# Exploring a minibinder for MsrB, one side chain at a time

The target is peptide methionine sulfoxide reductase MsrB: MSDDMKNKPEEYWKEKLTPEQYRVLREKGTEMAFTGKYVDNHDDGTYTCGACGHELFASGTKFDSGSGWPSFTDPLNQEHVELHDDTSFGARRTEVTCANCGAHLGHVFDDGPVDKGGQRYCINSVSLDFEPKKDA

The starting design is an 89-residue minibinder: GLSEEEKEELREVAENGEEEEFKEAFKEDLLEEIADEEIDGFSVSEMVNNEEFDLDLWNYAPPRLRRRLRRFYFRFARRFLRRRRARRQ

Here is the predicted structure of the unmutated complex.
Amino acid sequence: MSDDMKNKPEEYWKEKLTPEQYRVLREKGTEMAFTGKYVDNHDDGTYTCGACGHELFASGTKFDSGSGWPSFTDPLNQEHVELHDDTSFGARRTEVTCANCGAHLGHVFDDGPVDKGGQRYCINSVSLDFEPKKDA
Amino acid sequence: GLSEEEKEELREVAENGEEEEFKEAFKEDLLEEIADEEIDGFSVSEMVNNEEFDLDLWNYAPPRLRRRLRRFYFRFARRFLRRRRARRQ
């Protein structure tokens, strides 16, 4: 129970995060489409939570969706994200949060590649950091 | 699509706390361009008047509208940035 990042007060996050990171990761904002630094990133590596560093997505599941945000077919580990269903627009929206700290990452949709399971995790670049893979 | 300079300017809009101004202007211009059109249960008017409206609306639009809404976004963003530069003069 001791090191639960989900129990950190918002004051902690306001000091740790830039204003834009706080707006997206904590206030559930969405970065402007096509402006994120990882929209067109094709490097091999691991995407981590920009708030707490938890591993979230591998580059191998990333694909070009044309949506304006980084898109993934699957998380690196299903237990590393949490999904929250919502019908706020009269349509289903499924929020994706970091399982470690509760930070808002984006949403998942059912319009992904059918041969990869049909899911599209649409994730804000601002919600992520990237750890490049090193050669041998 | 957007040039690298335009992307940087839009990031500045977000960093400087101008995204609400961007969003409100976007709603106004979108309603003028796409009036009360309804396609497959999707209504632009209903989406822009929703309290939870955000600038990712094409993720919820039917495929027939997604490209149209994205093209509108690019045109609008360029206009907004031109006006923003003029206001800063």

The site on MsrB consists mostly of loops. Target residues M32, A33, F34 and T35 meet the binder's helices, while W69, F109, R93 and R120 meet a long binder loop. A target helix adds the charged residues E20 and R23.

All structures here are computer models, and the binding outcomes are predicted from them rather than measured. Each trial makes one replacement in the best design so far, called the parent.

## 1. Serine at position 19

Problem: What does E to S at position 19, in the binder's second helix, do?

Solution: The variant is predicted to bind better and becomes the parent. Glutamate forms a salt bridge with target R23, whereas serine rests against R23 and hydrogen-bonds to target E20. The binder's own E20 takes over the salt bridge, and its A14 and D54 gain packing contacts. Removing a negative charge near target E20 may help.

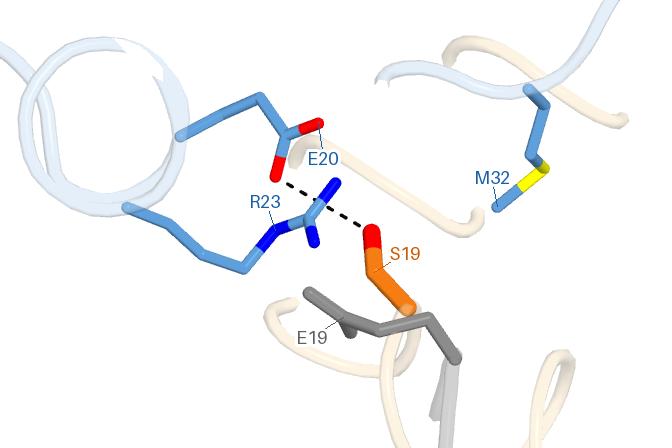
E to S at position 19, with the old side chain gray, the new one orange, and target E20, R23 and M32 blue. In every panel, a dashed line is a polar contact in that particular model; the text goes by what most predictions agree on, which may be fewer bonds.

## 2. Aspartate at position 60

Problem: How does Y to D at position 60, in the binder's long loop, fare?

Solution: It ranks worse. Tyrosine hydrogen-bonds to target R93 and lies against both R93 and F109. Aspartate forms a salt bridge with R93 but loses F109, suggesting that charge pairing cannot make up for the ring.

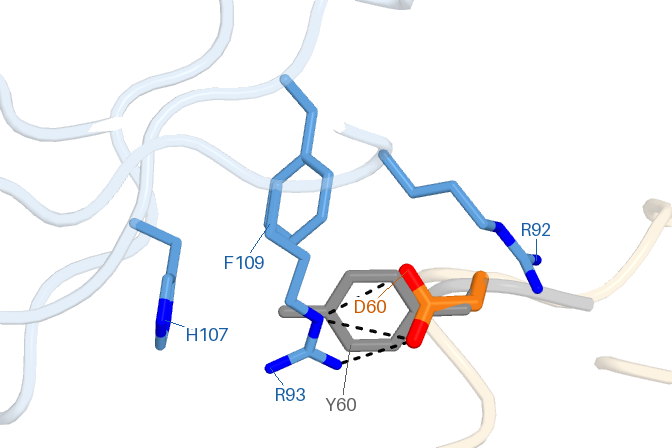
Y to D at position 60, with target R92, R93, H107 and F109.

## 3. Isoleucine at position 50

Problem: What follows from N to I at loop position 50?

Solution: The prediction is about level, so the parent stays. Asparagine touches target F89, while isoleucine finds no lasting partner. That contact appears dispensable.

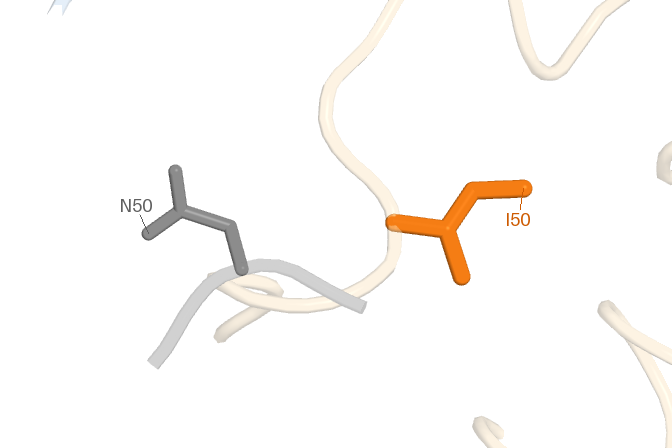
N to I at position 50, with the old binder laid onto the new pose.

## 4. Tyrosine at position 10

Problem: How does L to Y at position 10, in the first helix, compare?

Solution: It comes out far behind in the prediction. Leucine nestles against target M32 and T35, where a bulkier ring may not fit. The variant cannot be placed reliably on the target, so this explanation is tentative.

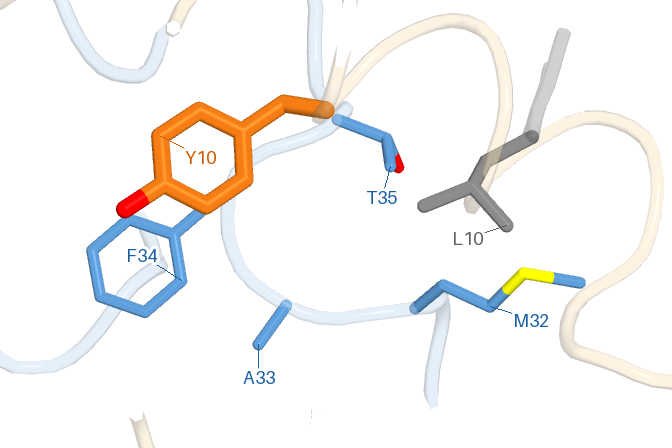
L to Y at position 10, laid onto the parent's pose, with target M32, A33, F34 and T35.

## 5. Methionine at position 22

Problem: What happens with F to M at position 22, in the second helix?

Solution: Predicted binding is much weaker. Both side chains touch target M32, but binder S19 and E20 lose their contacts with the target helix. The rigid ring may hold this region in place better than flexible methionine.

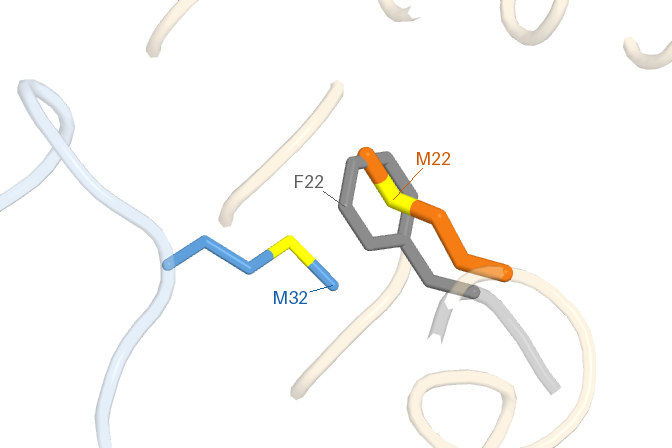
F to M at position 22, beside target M32.

## 6. Tyrosine at position 58

Problem: Where does W to Y at loop position 58 rank?

Solution: It ranks far worse. Tryptophan fits against target A33 and W69 and hydrogen-bonds to the S67 backbone. Tyrosine gives up these interactions and instead leans on target G66 and S67. Binder S19 and E20 also lose their contacts.

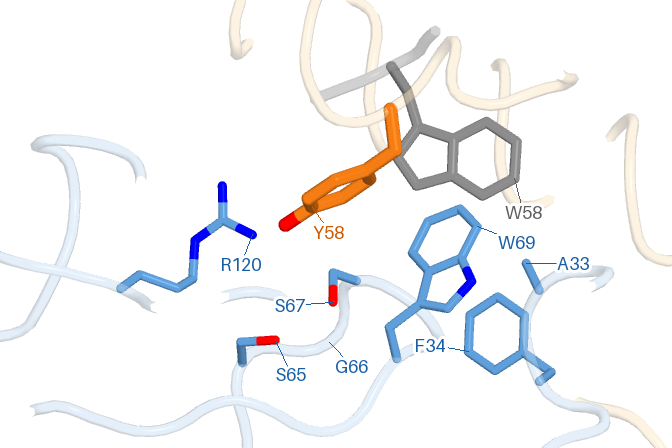
W to Y at position 58, with target residues including A33, G66, S67 and W69.

## 7. Asparagine at position 14

Problem: What is the effect of A to N at position 14, in the first helix?

Solution: The modelled interface deteriorates sharply. Alanine touches target E20, whereas asparagine meets M32, and binder S19 and E20 disengage. There may be little room here for a larger, polar group.

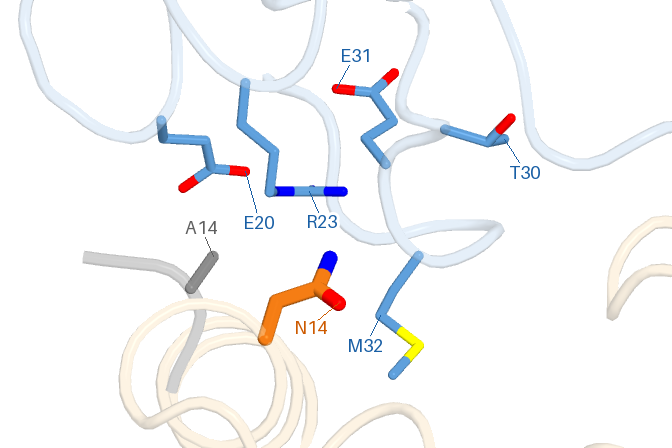
A to N at position 14, with target residues including E20, R23 and M32.

## 8. Tyrosine at position 19

Problem: How does S to Y at position 19 change the prediction?

Solution: This variant is predicted to bind more tightly and becomes the parent. Tyrosine gives up the hydrogen bond to target E20 but spans R23 and M32. Elsewhere, binder K7 and E15 each gain a contact, while A14, E20 and D54 each lose one. The broad ring, well suited to lying against arginine and methionine, plausibly outweighs the losses.

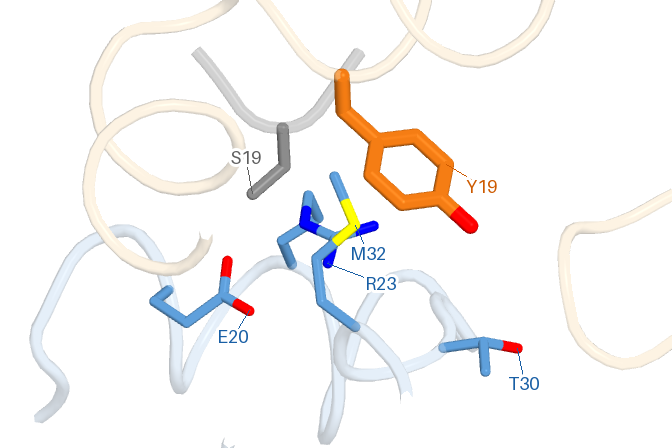
S to Y at position 19, with target E20, R23, T30 and M32.

## 9. Glutamine at position 60

Problem: What does Y to Q at position 60 do?

Solution: It is predicted to bind more weakly. Glutamine keeps contact with target R93 but, like aspartate, loses F109. Binder D56 gains a salt bridge to R93, apparently too little to replace the aromatic packing.

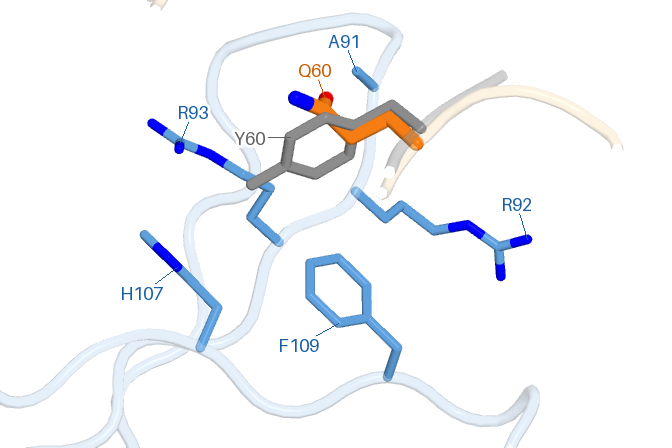
Y to Q at position 60, with target residues including R93 and F109.

## 10. Phenylalanine at position 58

Problem: How does W to F at position 58 fare?

Solution: The prediction puts it far behind. Phenylalanine touches target A33, F34, S67 and W69, yet cannot hydrogen-bond to the S67 backbone. Binder V13 and Y19 each lose a contact too. Both smaller rings lack that bond, suggesting that tryptophan's shape and ring NH matter together.

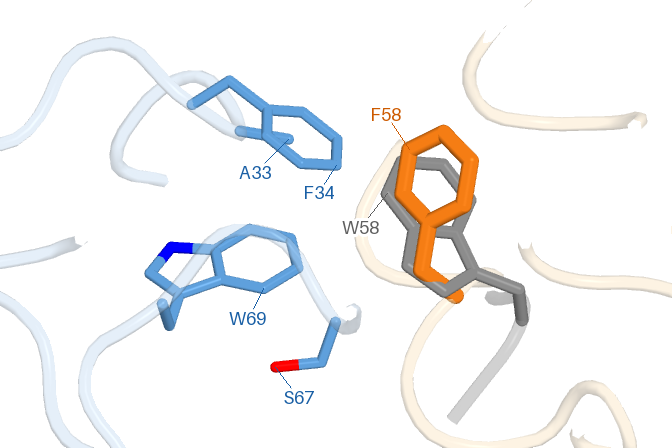
W to F at position 58, with target A33, F34, S67 and W69.

## 11. Serine at position 11

Problem: What comes of R to S at position 11, in the first helix?

Solution: The ranking is essentially unchanged, and the parent keeps arginine. Serine only grazes target T35, whereas arginine lies against it and hydrogen-bonds to its backbone. Those interactions seem to add little.

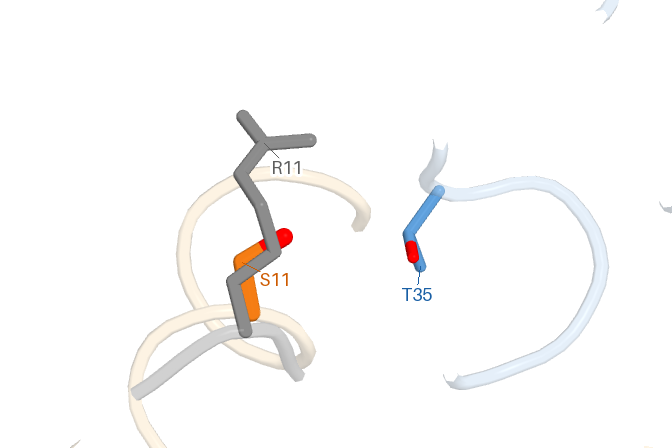
R to S at position 11, beside target T35.

## 12. Alanine at position 55

Problem: How does L to A at loop position 55 compare?

Solution: It is predicted to bind far worse. Leucine merely brushes target M32 and W69, and alanine only W69, so direct contacts explain little. Binder Y19 also loses target R23. Leucine may support the binder's own shape.

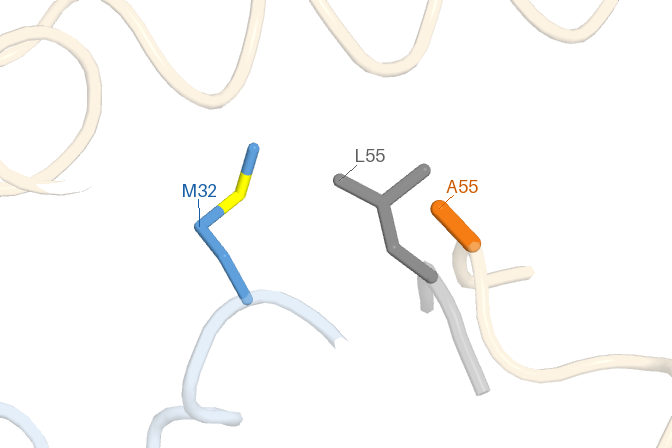
L to A at position 55, beside target M32.

## 13. Asparagine at position 54

Problem: What happens with D to N at loop position 54?

Solution: The modelled interface deteriorates. Aspartate hydrogen-bonds to target T30, while asparagine just skims K28, G29 and T30. The two are similar in size, so the charged carboxylate is probably the better acceptor here.

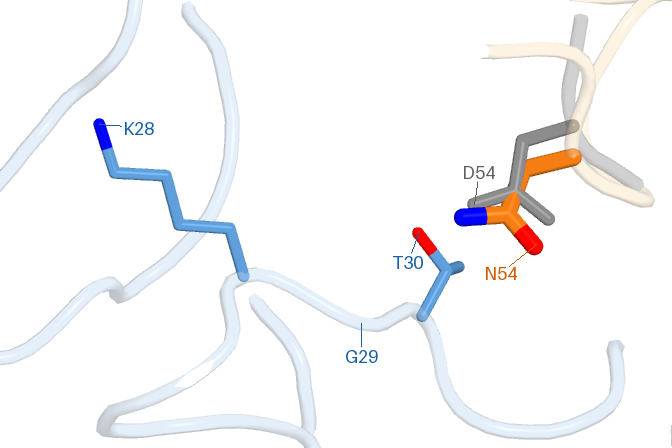
D to N at position 54, with target K28, G29 and T30.

## 14. Valine at position 73

Problem: Where does Y to V at position 73, in the fourth helix, rank?

Solution: It ranks far below the parent. Tyrosine covers target A33 and F34 and hydrogen-bonds to the A33 backbone, while valine scarcely reaches F34. Binder D54 and W58 lose their hydrogen bonds too, so Y73 may help seat the loop.

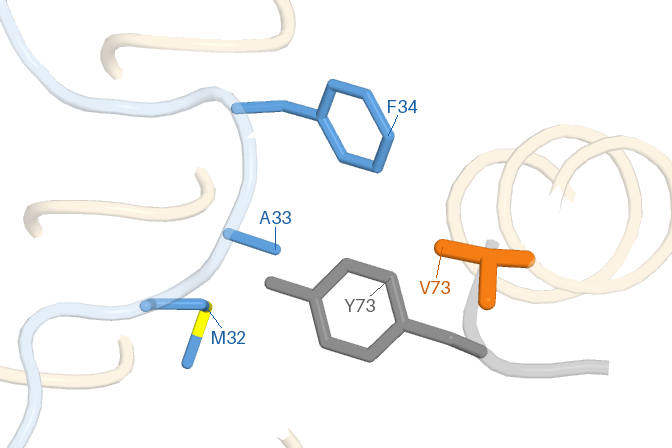
Y to V at position 73, with target M32, A33 and F34.

## 15. Valine at position 77

Problem: What does A to V at position 77, in the same helix, change?

Solution: Predicted binding weakens. Neither residue makes sustained contact with the target, so the contacts leave this unexplained. Branched valine may simply suit the helix less well.

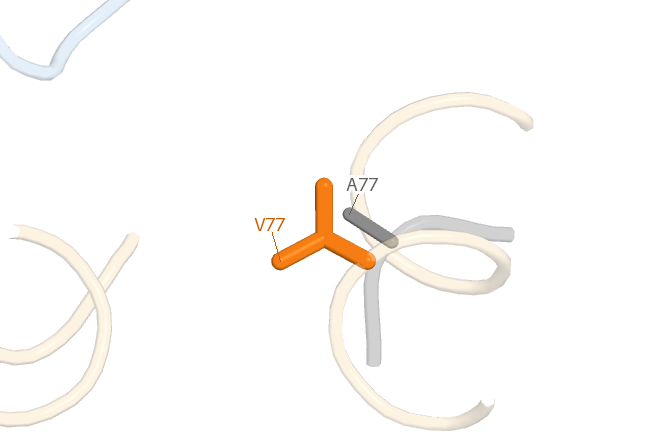
A to V at position 77 of the binder.

## 16. Tryptophan at position 19

Problem: How does Y to W at position 19 fare?

Solution: It comes out far behind in the prediction. Both rings touch target R23 and M32, so the contacts offer no clear cause. Tryptophan may be too bulky to sit as tyrosine does.

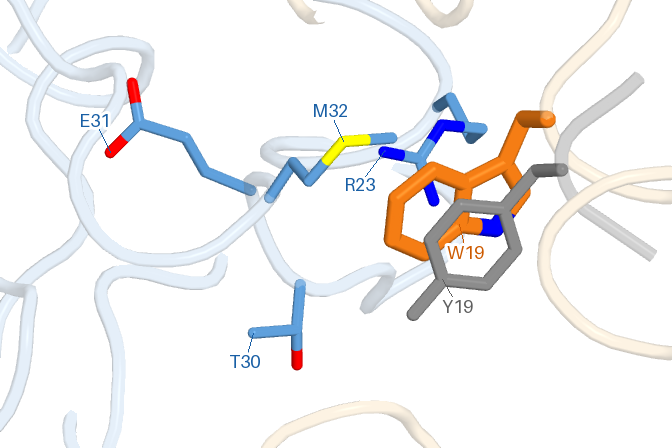
Y to W at position 19, with target R23, T30, E31 and M32.

## What MsrB wants from a binder

The best design ranks far better than the start and has a confidently modelled interface. Its only change is E to Y at position 19, reached by way of serine: GLSEEEKEELREVAENGEYEEFKEAFKEDLLEEIADEEIDGFSVSEMVNNEEFDLDLWNYAPPRLRRRLRRFYFRFARRFLRRRRARRQ

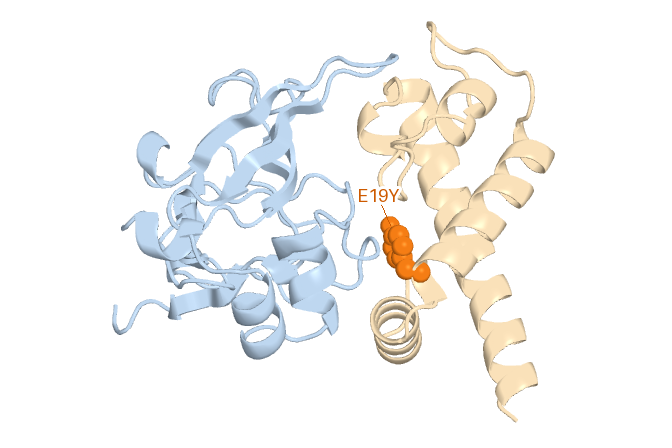
The final complex, with the target pale blue, the binder pale orange and the changed side chain, Y19, as orange spheres.

The predictions favor well-fitted packing around target M32, A33 and F34: leucine at binder position 10, phenylalanine at 22, and tyrosine at 19 and 73. In the binder's loop, they favor W58 for its packing and its bond to the target S67 backbone, Y60 for its ring against target R93 and F109, and D54 for its bond to target T30. Binder positions 11 and 50 tolerate the replacements tried.

They also favor keeping alanine at binder positions 14 and 77 and leucine at 55, although these make little or no target contact in the final model. The changes they argue against are extra bulk at 10, 14 and 77, tryptophan at 19, smaller side chains at 22, 55, 58, 60 and 73, and loss of the charge at 54.